The surface this binder covers belongs to a LexA repressor DNA-binding domain-containing protein from Paenibacillaceae. It is made of helices and adjoining loops, with polar and charged side chains set around a few hydrophobic ones. Every structure and outcome here is a computer prediction, and none is measured.

The target sequence: MNNHNKPLTRRQTEALQFIKSFVSKNGYPPTVREIADHMQYQSASTAFQLLEVLVRKGYIKKGSRPRELQIVGYESMAEKDAEIARLREALVRIAGMNIIGSSAITMKSIANKALELIGGKAQ

The starting design, a 79-residue minibinder: SDVEFAKFILKILKIYNTPEVNDKAIKSLYKLLMDDDISEEEREEILEIFKEVLEYMIKHSKNFRIEAKDFLEVVEELQ

Modelled complex:
Amino acid sequence: MNNHNKPLTRRQTEALQFIKSFVSKNGYPPTVREIADHMQYQSASTAFQLLEVLVRKGYIKKGSRPRELQIVGYESMAEKDAEIARLREALVRIAGMNIIGSSAITMKSIANKALELIGGKAQ
Amino acid sequence: SDVEFAKFILKILKIYNTPEVNDKAIKSLYKLLMDDDISEEEREEILEIFKEVLEYMIKHSKNFRIEAKDFLEVVEELQ
């Protein structure tokens, strides 16, 4: 009858789908007010309580700060962008080293080493 | 007691049905229900009162019907 995570009602599904769509489009999660507006709620307080329902059912995790919201099992574009920023920072540091050689081969080797350390390939 | 507080909310809502009271009713009753310290008997009583509050809001509260309908589903799931 009931599964491990209780199924969402239609309205709860609408809220979760909005959160997923918002993150996909913007790279960061919506505020409580933005969720309230989507759900046509008068009160951000009620939207906060709806998010608490989603947390208790295991579909999201939330913190106390604005936009501190995470969909369980979903990797956001913002997390991927943060990883790309860390890669860029590492490449900038390597390029700033006092080394001889500005050839394309040297730069490619430095970039590839940084990518290996992070465990991925640049796309 | 938590049950008496829930009963008080229902009484006030029926006397003084304003947007502020509607908002406070949902917020306060949900927080009370989610308190880990309530007994199973208190929980069942609060759930029935909360359901009564939400049904009243659906029938009599223009501005909070959507919220009340959505939270009636939450209460029914918790029963």

Helices 2 and 4 of the binder form most of the starting interface. Helix 2 runs from target S43 to R56, while helix 4 lies across target T9, R11, Y41 and the stretch from T46 to K57. All mutations are in the binder, and each candidate is built on and compared with the best design so far.

With V74E+E77F, the binder is predicted to bind the target far less tightly. In helix 4, V74 rests against target V53 and E77 forms a salt bridge with target K57. The candidate has no reliable pose. Trading a hydrophobic contact for a charge, and a charge for a ring, plausibly spoils both pairings.

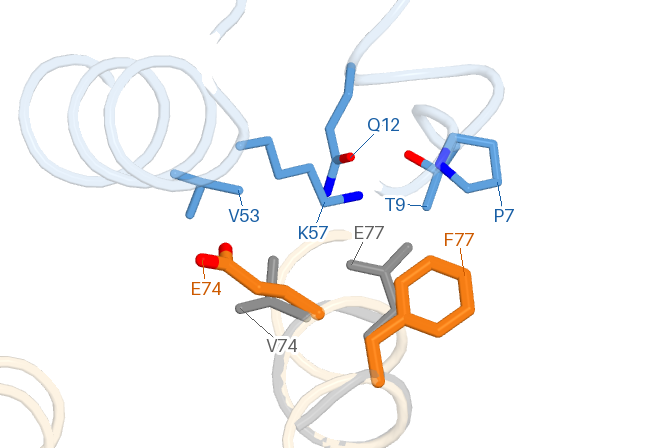
V74E+E77F overlaid on the earlier pose near target V53 and K57, with old side chains gray, new ones orange and target residues blue. Here and below, any dashes link polar atoms that lie close in one sampled model; some don't hold up in repeat predictions, and the text doesn't count them.

Under K27T, predicted binding is far better. The helix 2 lysine only grazes target S45 and Q49, whereas threonine hydrogen-bonds to the S45 backbone and lies against Q49. The binder shifts, bringing its I26 onto target T46 and giving its D23 and E67 new backbone-mediated hydrogen bonds with target S43. The shorter side chain probably lets the helix settle closer. K27T is carried forward.

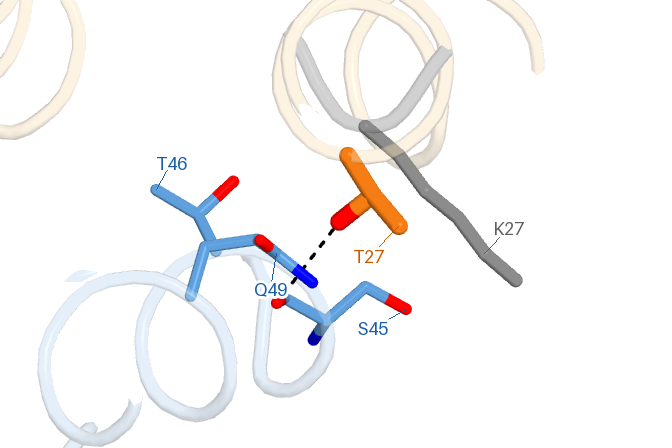
K27T beside target S45, T46 and Q49.

Think of E67D+V74I as a predicted downgrade to binding. Both sit in helix 4. D67 keeps the glutamate's hydrogen bonds to the backbone of target Q42 and S43 and adds one to T46, while I74 reaches beyond target V53 to Q49 and L50. But the pose moves, and binder I26 and T27 lose their packing, which may outweigh those gains.

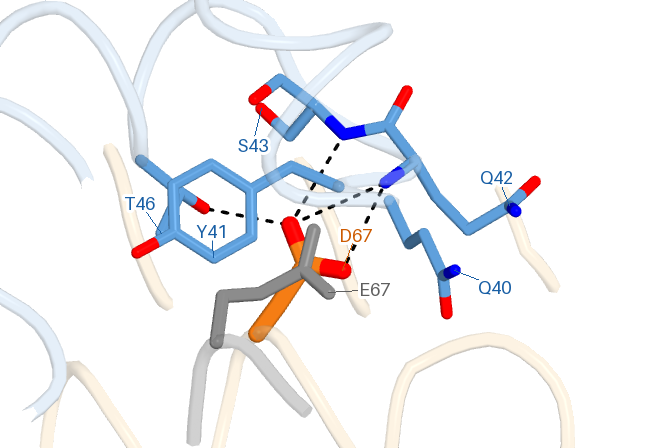
E67D beside target Y41, Q42, S43 and T46.

With V74E alone, the binder is expected to bind less tightly. The glutamate gives up packing on target V53 for a hydrogen bond to Q12 and a salt bridge with K57. The pose shifts and binder D23 loses its backbone hydrogen bond to target S43. The new polar links apparently do not repay these losses.

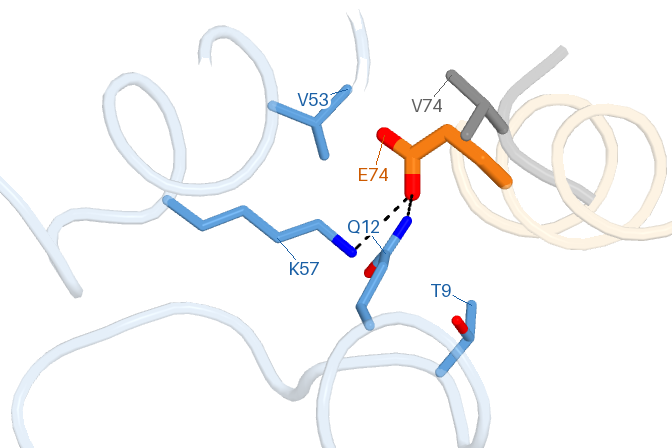
V74E among target Q12, V53 and K57.

Under I12K+E52K, modelled binding is better. These binder positions, in helices 1 and 3, make no lasting contact with the target before or after, so the contacts do not explain the gain and neither mutation can be singled out. Both join K27T in the best design so far.

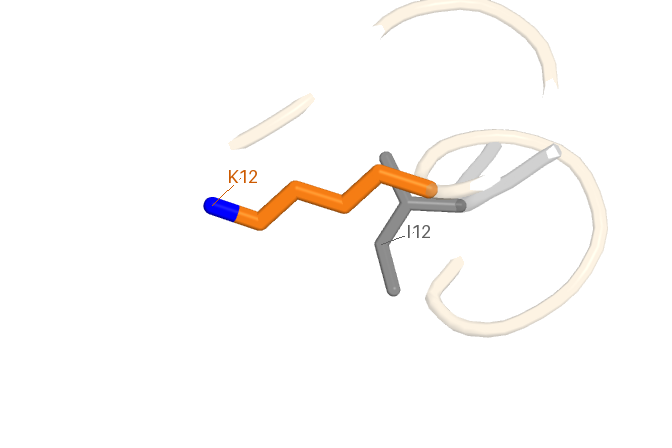
I12K, with no target residue near enough to draw.

Think of F64H+I66P as a large downgrade to predicted binding. F64, in a binder loop, leans on target Q42 and S43, and I66 in helix 4 covers target Q40 and Y41. The candidate finds no dependable pose. Histidine is smaller and more polar than phenylalanine, and proline can distort a helix, so either could be responsible.

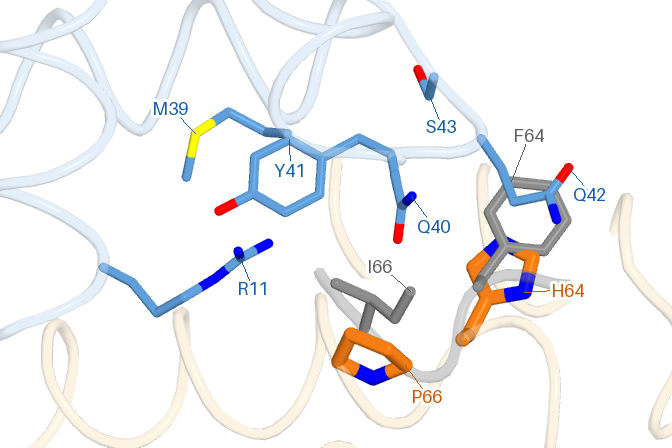
F64H+I66P beside target Q40, Y41, Q42 and S43.

With M34P+E67D, the binder is predicted to bind about as tightly, and the pair is not kept. Proline removes the helix 2 methionine's contact with target R56. Aspartate again holds the backbone of target Q42 and S43 and bonds to T46. A shorter acid seems workable at 67, although the two mutations could be offsetting each other.

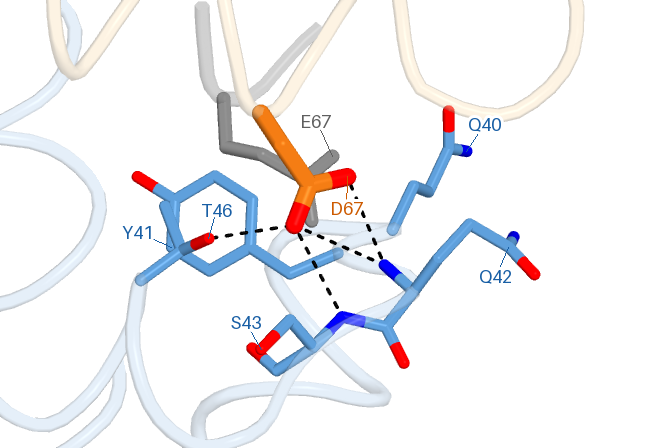
E67D with target Q42, S43 and T46.

Under N63H, computed binding is essentially unaffected. Asparagine and histidine alike only brush target Q42 from this binder loop, so there is probably little to gain or lose. N63 stays.

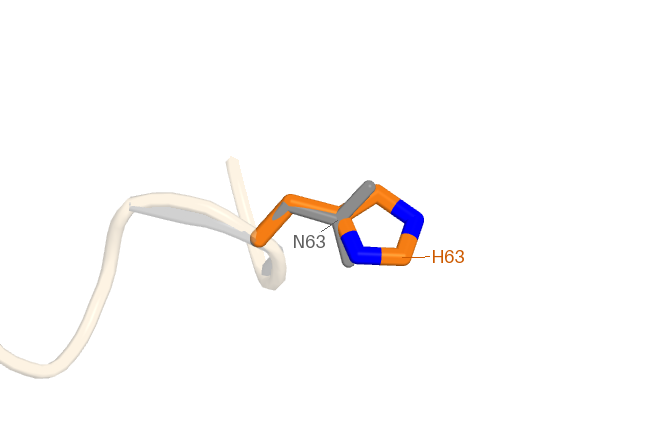
N63H, with no target residue within drawing range.

Think of T27N+L29G as a downgrade to modelled binding. Asparagine hydrogen-bonds to target Q49 where threonine packs against it. Position 29 has no stable target contact either way, but glycine may loosen helix 2. Binder D36 gains a salt bridge with target R56, while binder D23, F64 and F71 lose contacts around target S43 and T46.

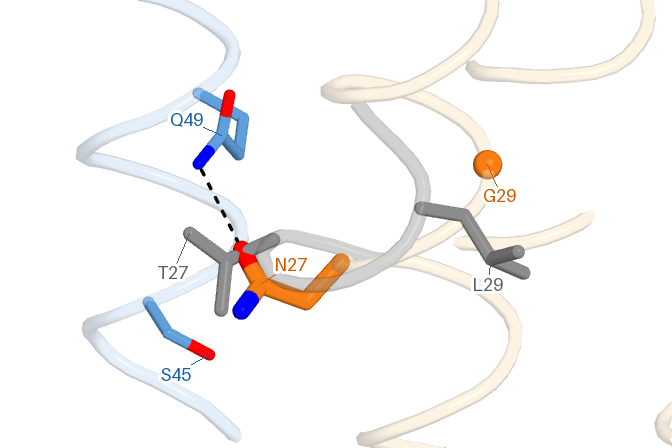
T27N+L29G near target S45 and Q49.

With E67M, the binder is expected to bind far less tightly. Methionine still fills the space by target Y41 and T46, but its side chain cannot reproduce the hydrogen bonds to the Q42 and S43 backbone. Binder F64 also comes off target S43. Filling this space is evidently not enough.

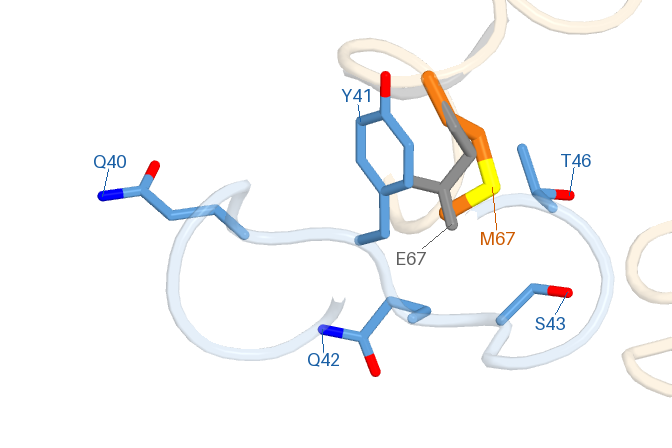
E67M against target Y41, Q42, S43 and T46.

Under M34F, predicted binding is about the same. The ring lies against target R56 just as methionine does, suggesting that this contact is undemanding about shape. M34 stays.

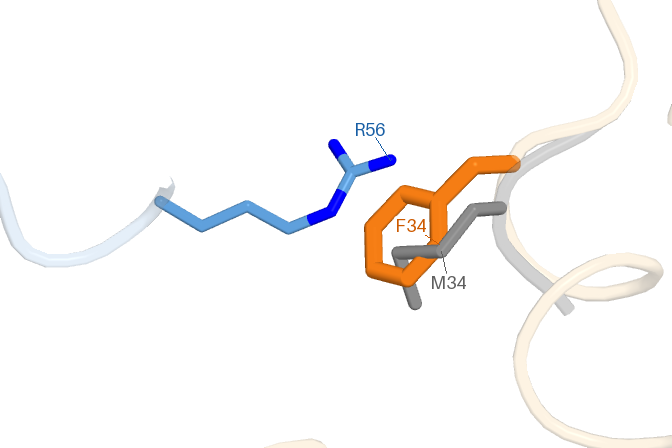
M34F next to target R56.

Think of K52E+E67P as a large downgrade to computed binding. No trustworthy pose emerges. K52E restores a starting residue that has no regular target contact. Proline at 67 removes the carboxylate bonded to the target backbone and may bend helix 4, making it the likelier cause.

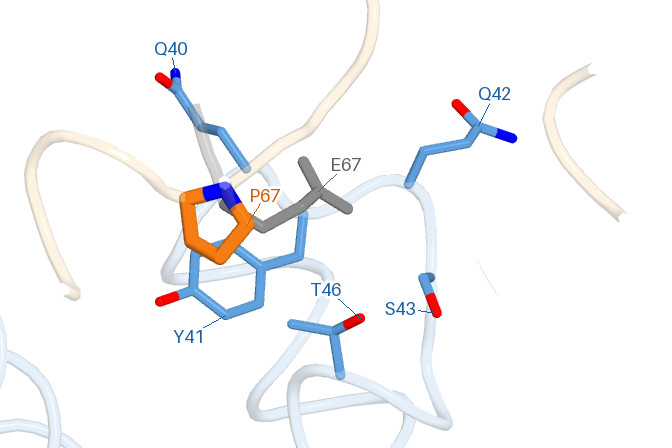
E67P overlaid on the earlier pose, near target Q42, S43 and T46.

With K31M+E73Y, the binder is predicted to bind far less tightly and has no convincing pose. K31 in helix 2 only skims target Q49, and E73 in helix 4 hardly reaches target T9. Such faint contacts do not account for so large a drop.

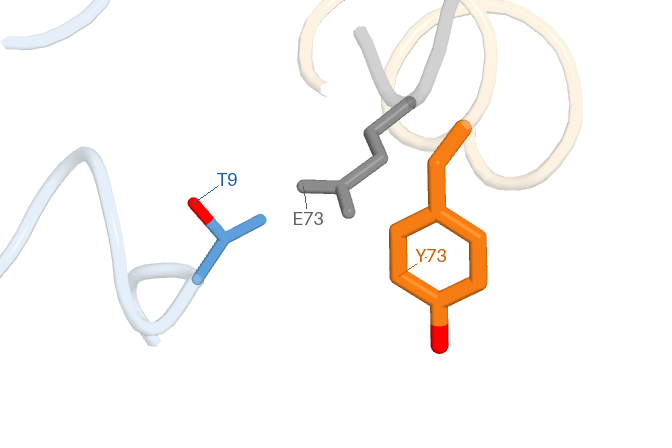
E73Y overlaid on the earlier pose, near target T9.

Under D70W, modelled binding is far worse, with the pose left uncertain. From helix 4, D70 forms a salt bridge with target R11 and a hydrogen bond to target Y41, nestling against both. Tryptophan lacks the charge and is probably too bulky for the spot.

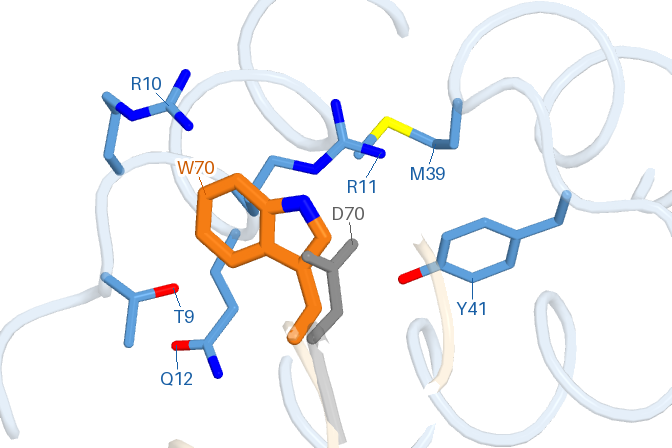
D70W overlaid on the earlier pose, near target R11 and Y41.

Think of D23Q+F64W as a predicted downgrade to binding. In helix 2, glutamine keeps a side-chain hydrogen bond to target S43, but the backbone bond goes. Tryptophan covers target Q42 and S43 as phenylalanine does. Binder E67 loses its bond to the S43 backbone and binder F71 slips off target T46 and V53, so the larger side chains may be disturbing the fit.

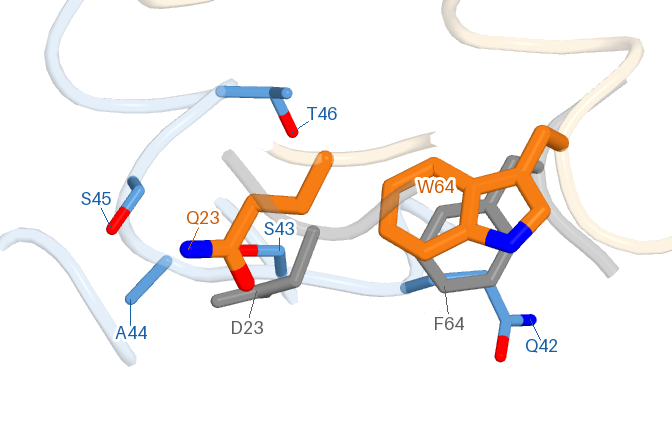
D23Q+F64W around target Q42, S43 and S45.

With E67N, the binder is expected to bind far less tightly, and no credible pose is found. Asparagine is about the size of aspartate, which preserves the bonds to the target Q42 and S43 backbone, but it is neutral. This suggests that the loop, presumably through its backbone NH groups, needs a carboxylate.

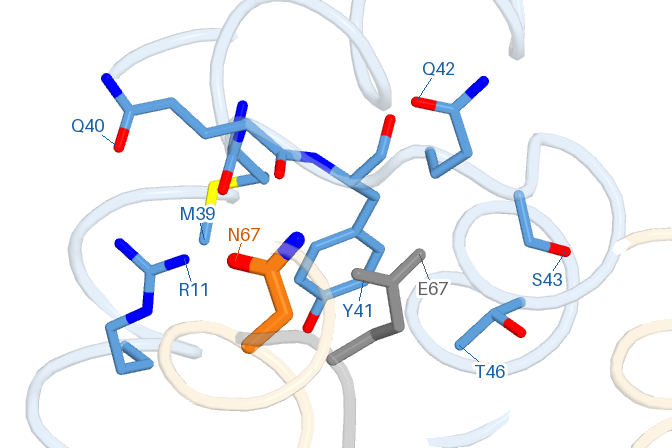
E67N overlaid on the earlier pose, near target Y41, Q42 and S43.

Under V74N, predicted binding is far worse. Asparagine still touches target V53, reaches L50 and hydrogen-bonds to Q12. The binder shifts, however, and its I26 and Y30 lose target T46 and V53, while its D23 loses the backbone bond to target S43. As with glutamate and isoleucine here, new contacts at 74 coincide with a loosened helix 2.

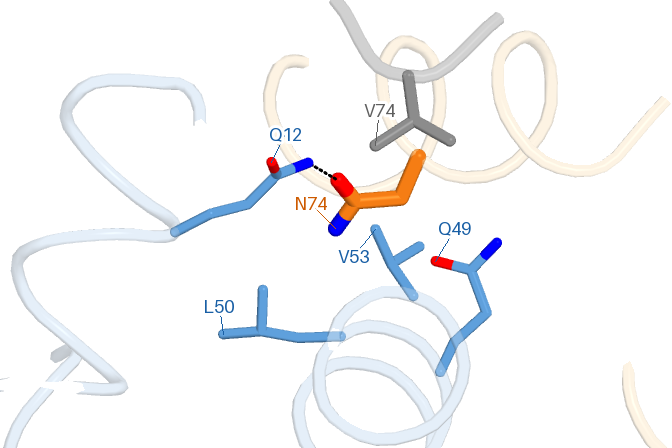
V74N among target Q12, L50 and V53.

The best design overall carries I12K+K27T+E52K. It is predicted to bind far better than the start, with a confidently modelled interface.

Its sequence: SDVEFAKFILKKLKIYNTPEVNDKAITSLYKLLMDDDISEEEREEILEIFKKVLEYMIKHSKNFRIEAKDFLEVVEELQ

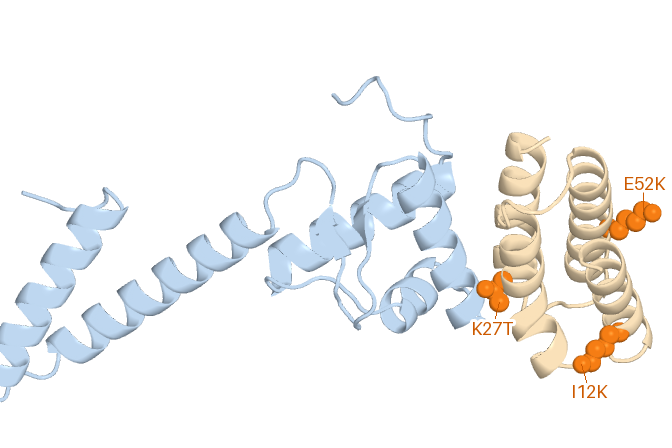
The final complex, target pale blue and binder pale orange, with side chains that differ from the start as orange spheres.

Against this target, the predictions favor acidic side chains on helix 4: a carboxylate at 67 for the backbone of target Q42 and S43, and aspartate at 70 for target R11 and Y41. They favor threonine over lysine at 27, against target Q49, and valine at 74, against target V53. The best design also keeps D23 on target S43, F64 and I66 along the target's Q40 to S43 loop, and E77 paired with target K57, though these are changed only in pairs. Binder I26, Y30 and F71, never mutated, cover the target helix from T46 to R56. Positions 34 and 63 appear tolerant, and the lysine pair at 12 and 52 helps without a clear structural reason.

The predictions argue against a neutral residue at 67, a bulky ring at 70 and a polar side chain at 74. They also warn against adding local contacts at the cost of helix 2's hold on target S43, T46 and Q49.